# Changing a minibinder against a ChrB C-terminal domain-containing protein

The target is a bacterial ChrB C-terminal domain-containing protein.

Target sequence: MKWITRERPKIDRIACPWLIARFIDDAAEFLYVPGADVLRLADETGAVPYDVPGVELGHHGERCSFDAFLDKYRLNDPALLELAAIVRGADTGRLDLTPEATGLYAISIGLSTNFADDHEQLRHGMVMYDALYAWCQREARA

Starting binder: GLSPKERAEAAAKTRAAIAFFERQLALIERGFERQLAKVEKGLVKTPAQNLTDEDKYDHEDHTGKAKNHIEELKKYLAELEQ

Modelled complex:
Amino acid sequence: MKWITRERPKIDRIACPWLIARFIDDAAEFLYVPGADVLRLADETGAVPYDVPGVELGHHGERCSFDAFLDKYRLNDPALLELAAIVRGADTGRLDLTPEATGLYAISIGLSTNFADDHEQLRHGMVMYDALYAWCQREARA
Amino acid sequence: GLSPKERAEAAAKTRAAIAFFERQLALIERGFERQLAKVEKGLVKTPAQNLTDEDKYDHEDHTGKAKNHIEELKKYLAELEQ
């Protein structure tokens, strides 16, 4: 399935592709486009839009797009719930939600600063979120 | 409601939270200002270090949410101290 969002990803637009690839759609294809073009190109290509205003798989209230994915696909793994708090904290300015949120914010901005190619950034982000998920699996036991 | 002791404890926690968020927001704003200054002076070393309209949008969105949360905490603090 094709998944589409705004180019120059920071936090949600890397975390959500990680979640999709690992838990939702192992044949996912990710598209990063100018924000003004997301909904039009979603309609033209059949891609599912996420993390843009007005879509189901976006921010709702104090919840981020990662939370919306967990709700829709009924992913209730305790480590994913812990990871969601970290992502929400970093993405929505709630850096108090978990001890890891400030670190995730800092590294995410650094990755965006290091990689102009969004798919190259995503490749590095996949390793980061695999590691952060493994961390959450250890912490969720505590 | 909260007892007088519970209200005082909640107010102290809320003040600490406000101070934390104001510090984090100031660091984020200063970091962005420094990066913008590098871009304007032609001092960036790679294309990724430039700030595009999408980067600016994300910064404004993130900091706007942080500011709204600080405002909510300040309103709650005012209620606790009435």

Every structure here, and every gain, loss or tie in binding, is computed rather than measured.

Round 1. The starting binder, our first baseline, receives Q49→N and D58→Y. Loop residue Q49 grazes target T113, while D58, on helix 2, forms salt bridges with target R6, K10 and R13. Predicted binding strength is far lower than the baseline's. The variant has no reliable bound structure. Removing a negative charge from this positive cluster is a likely cause, though the two changes cannot be separated.

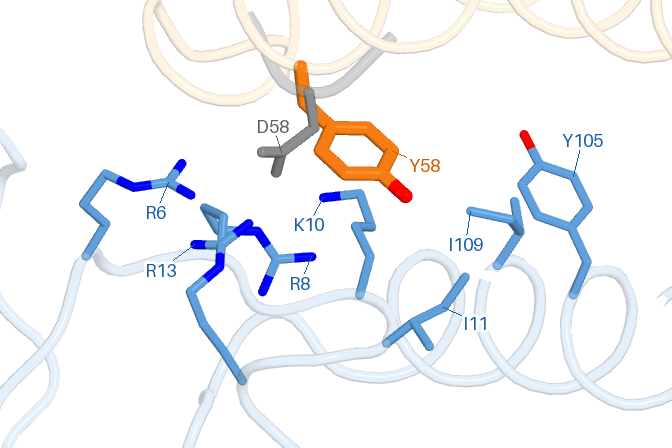
D58→Y, with the old side chain gray, the new one orange, and target residues including R6, K10 and R13 blue. The close-ups each come from a single predicted structure, whose polar contacts are dashed; the description keeps to bonds found in a majority of the models.

Round 2. The changes are A48→Y and D55→Y. In the binder's loop, A48 rests against target N114, F115 and A116, and its backbone hydrogen-bonds to target R8; on helix 2, D55 pairs with target R8 and K10. The computed affinity trails the baseline's by a wide margin. No dependable placement emerges. Tyrosine may crowd the loop, the lost salt bridges may be costly, or both.

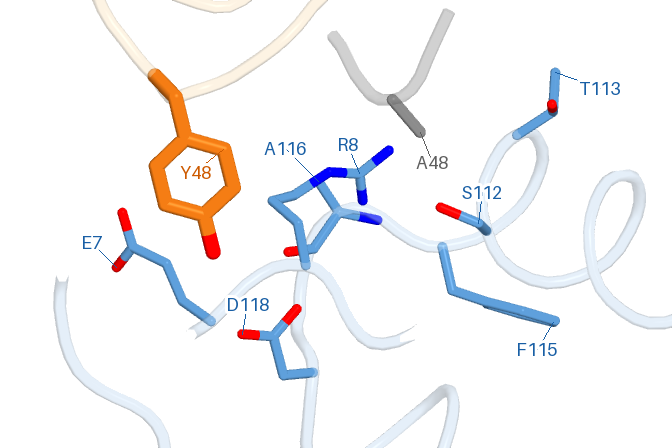
A48→Y, overlaid on the baseline's pose, near target R8, F115 and A116.

Round 3. Helix 2 takes E60→N and H69→E. Binder E60 has no lasting target contact, while H69 lies against target R94 and hydrogen-bonds to it. Grafting these changes onto the baseline improves its predicted grip, and both are carried forward. N60 also finds no steady partner, and E69 forms a salt bridge with R94. Binder E72 is no longer near the like-charged target E62, though binder F21 loses target R94 and binder K65 loses its bond to target H59. Better charge matching could explain the gain, but neither change can be credited alone.

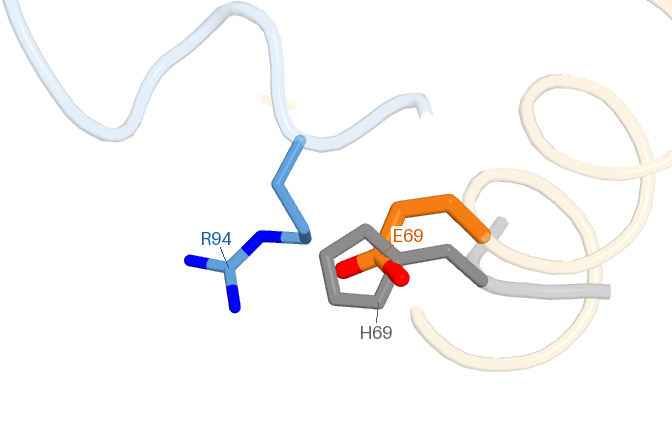
H69→E beside target R94.

Round 4. Q24→W replaces a helix 1 glutamine that leans on target L95. With this change, the binder is expected to bind far worse. Tryptophan reaches target L95, T102 and Y105, but binder F20 loses target D96. The large ring may displace its neighbours, so touching more of the target need not mean fitting it better.

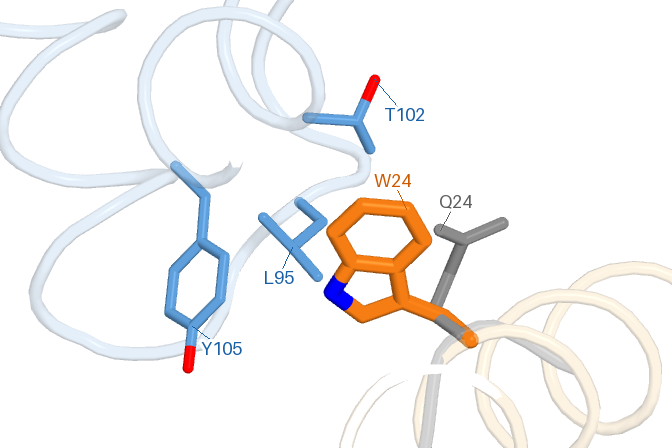
Q24→W with target L95, T102 and Y105.

Round 5. P47→A comes with H62→Y. The binder's loop proline only brushes target A116, while H62, on helix 2, sits against target Y105 and hydrogen-bonds to it. Modelled binding seems weaker than for the baseline. A47 still brushes A116, and Y62 contacts target K10, I11, D91 and Y105 without the hydrogen bond. Tyrosine may fit this site less well, or losing proline may slacken the loop.

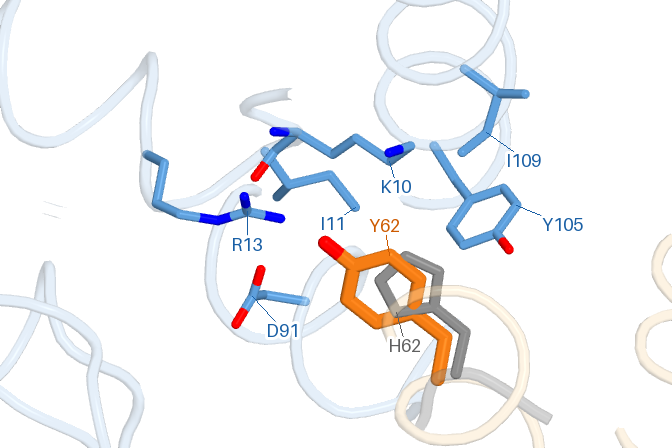
H62→Y among target K10, I11, D91 and Y105.

Round 6. Helix 2 receives D55→E and H62→L. Binder D55 forms salt bridges with target R8 and K10, and H62 bonds to target Y105. The pair's predicted affinity falls far short of the baseline's. The bound arrangement is uncertain, so there are no new contacts to inspect. Glutamate keeps the charge but carries it farther out, and leucine's side chain cannot hydrogen-bond; either could be responsible.

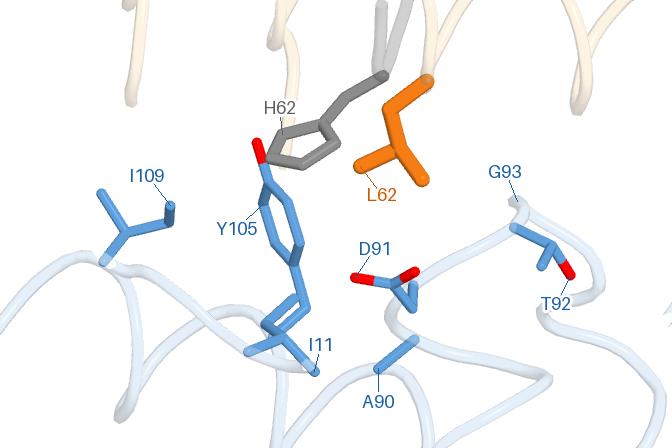
H62→L near target A90, D91 and Y105.

Round 7. Q49→S shortens the binder loop residue that skims target T113. Making this change greatly loosens the predicted grip. Serine skims T113 too, so its own contacts explain little. Next door, however, binder A48 loses its backbone hydrogen bond to target R8, suggesting that glutamine helps hold the loop in shape. The change at position 49 may therefore have mattered in round 1 as well.

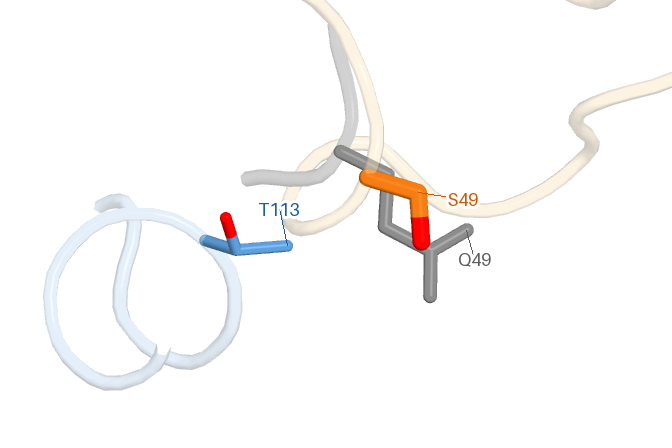
Q49→S beside target T113.

Round 8. F21→R replaces a helix 1 ring that rests on target D96. The binder is predicted to bind worse as a result. Arginine forms a salt bridge with D96 and touches target R94, and other contacts appear, but binder A48 and H62 lose their hydrogen bonds to target R8 and Y105, respectively. The new charge pair probably cannot repay those losses, especially beside the positive R94.

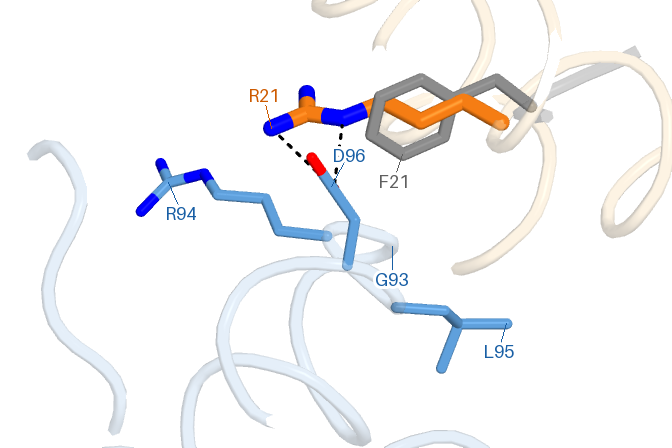
F21→R with target R94, L95 and D96.

Round 9. Q24→V puts a short, branched side chain where the binder's glutamine meets target L95. Computed binding strength is much lower than the baseline's. Valine still touches L95, but the distant bond from binder A48 to target R8 disappears. Valine is less suited to helices and may shift how the binder sits. Together with round 4, this suggests that glutamine's slim, flexible shape fits here.

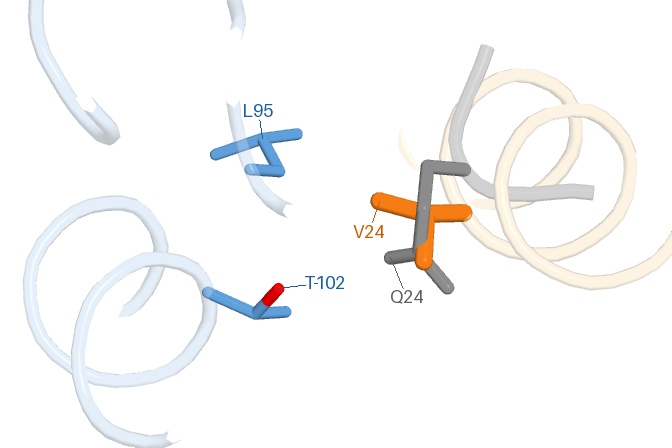
Q24→V beside target L95 and T102.

Round 10. E69→Y replaces the helix 2 glutamate that forms a salt bridge with target R94. The modelled affinity trails that of the baseline. Tyrosine lies against R94 and hydrogen-bonds to it, while binder H62 switches its hydrogen bond from target Y105 to the backbone of target A90. The bulky ring may nudge the helix into a less favorable position.

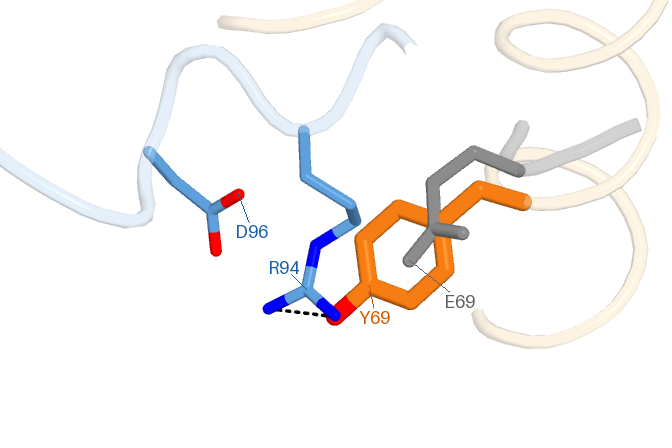
E69→Y with target R94 and D96.

Round 11. D58→E lengthens the binder acid held by target R6, K10 and R13. Placed on the baseline, it sharply weakens the predicted hold. No trustworthy complex results. Since the charge is the same, geometry is the likely issue: an extra methylene may carry the carboxylate past the spot where those side chains converge.

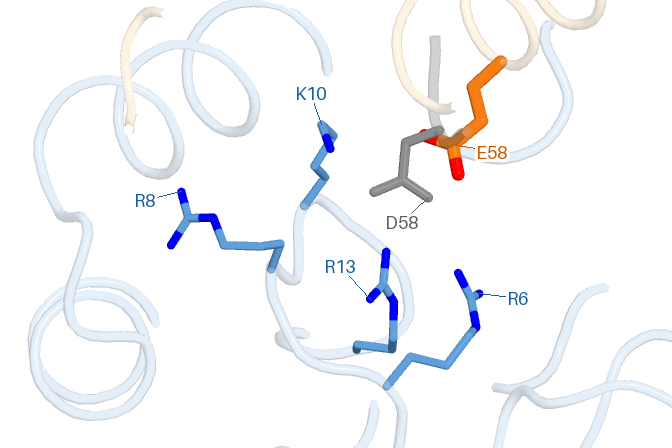
D58→E among target R6, R8, K10 and R13.

Round 12. Y57→Q removes the helix 2 ring that lies against target R6. With glutamine there, the binder is expected to bind much worse. Its position on the target becomes uncertain. An aromatic face is a good partner for arginine's flat, charged end, and may steady R6 for the binder's nearby acids.

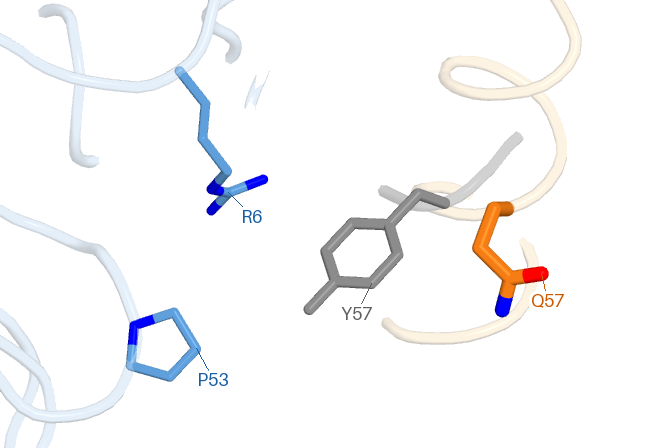
Y57→Q near target R6 and P53.

Round 13. F21→M exchanges the helix 1 ring touching target D96 for a flexible, nonpolar chain. Predicted binding strength is higher than the baseline's, and this variant becomes the new baseline. Methionine keeps the D96 contact, binder F20 and Q24 now reach target T102, and binder A66 meets target G93. It probably lets both helices settle closer, and unlike arginine it preserves the loop's bond to target R8.

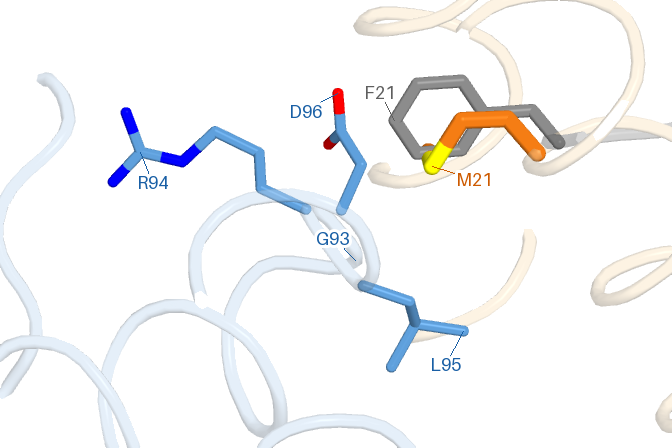
F21→M with target G93, R94, L95 and D96.

Round 14. H62→Y now comes alone, replacing the binder histidine that rests on target Y105. The computed affinity falls below the baseline's. Tyrosine bonds to the backbone of target A90 and touches target D91, G93 and Y105. Binder K65 trades its contact with target T92 for a bond to the D91 backbone, and binder A66 loses G93. The larger ring seems to disturb its neighbours' packing, consistent with round 5.

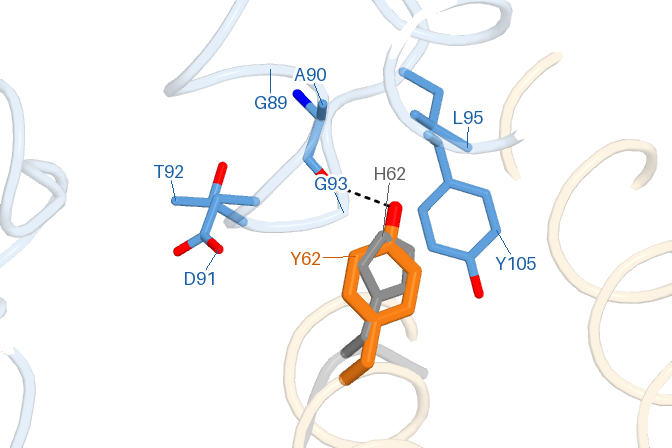
H62→Y near target A90, D91, G93 and Y105.

Round 15. E69→H restores the binder's original residue where glutamate lies against target R94. This change tightens the predicted grip and joins the baseline. Histidine touches target R94 and D96 and hydrogen-bonds to D96, which may outweigh the return of binder E72 to the vicinity of target E62. The starting histidine lacked this bond, so its value may depend on the changes made since. This also cautions against crediting glutamate for round 3.

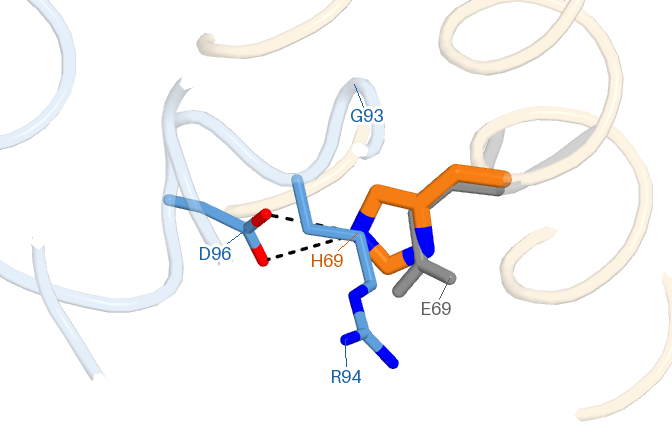
E69→H with target G93, R94 and D96.

Round 16. K65→Q replaces a helix 2 lysine that hydrogen-bonds to target H59 and leans on target T92. The binder is expected to bind about equally well, and the baseline keeps lysine. Glutamine retains T92 but loses H59, while binder H62 moves its hydrogen bond from target Y105 to the backbone of target A90. Either the lysine's charge and bond contribute little, or the rearrangement compensates.

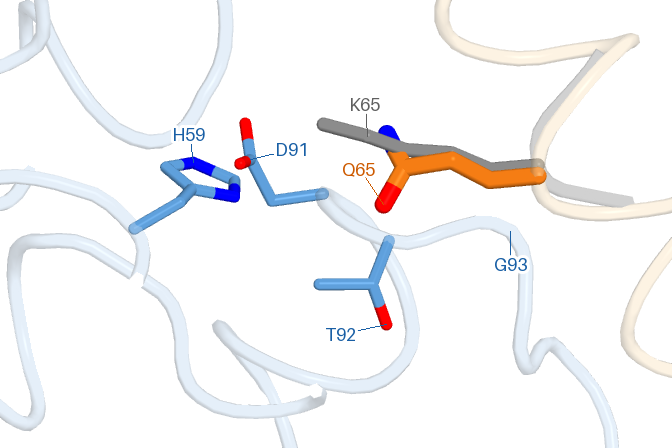
K65→Q near target H59 and T92.

Round 17. Y57→E and D58→W alter neighbours on helix 2: the ring against target R6 and the acid paired with target R6, K10 and R13. Modelled binding seems weaker than for the baseline. E57 has no stable partner, while W58 lies against target K10, I11, Y105 and I109. Binder E54 loses its salt bridge to R6, and binder A48 its bond to target R8. Tryptophan's nonpolar packing may partly offset the lost charge pairs, though the two changes are not separated.

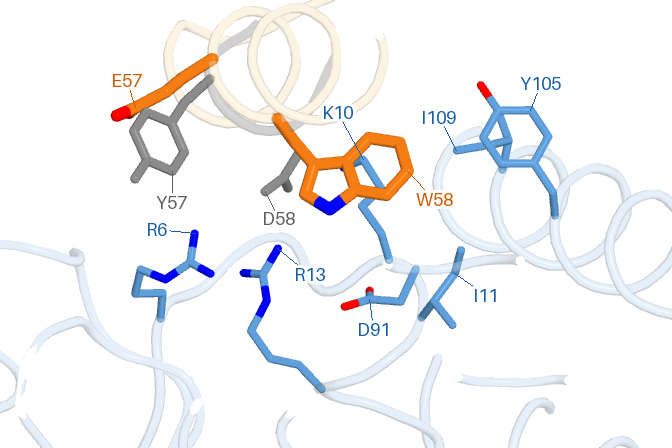
Y57→E and D58→W among target R6, K10, I11, R13, Y105 and I109.

The best design is the baseline from round 15. It carries F21→M and E60→N, with position 69 back to histidine, and is predicted to bind far better than the start.

Final binder: GLSPKERAEAAAKTRAAIAFMERQLALIERGFERQLAKVEKGLVKTPAQNLTDEDKYDHNDHTGKAKNHIEELKKYLAELEQ

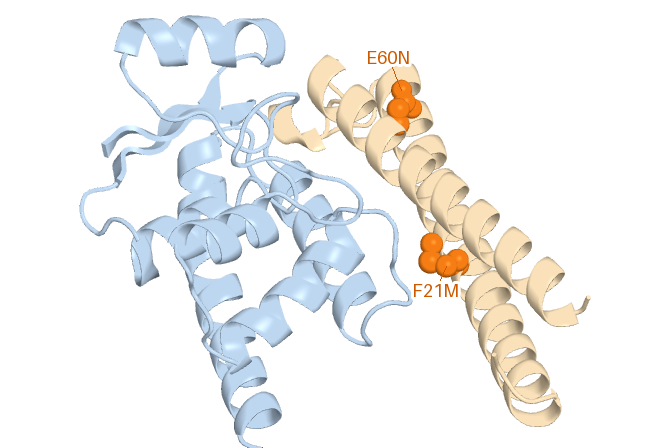
The final complex, with the target pale blue, the binder pale orange and the side chains that differ from the start as orange spheres.

The predictions favor a binder that meets the target's positive patch of R6, R8, K10 and R13 with well-placed acids at E54, D55 and D58, beside an aromatic Y57. At binder position 58, length matters as well as charge. They also favor keeping the binder's A48 and Q49, since several variants predicted to be weaker lose the loop's backbone bond to target R8.

Around target R94, L95, D96 and T102, the favored binder residues are an aromatic F20, a flexible, nonpolar M21 and a slender Q24, while I28 rests on target Y105. Compact, hydrogen-bonding histidines suit binder position 62 and, in the final setting, 69. Position 65 accepts lysine or glutamine, and the separate contribution of N60 is unknown. The predictions argue against tyrosine at 62 or 69, tryptophan or valine at 24, and arginine at 21, even where these offer new contacts.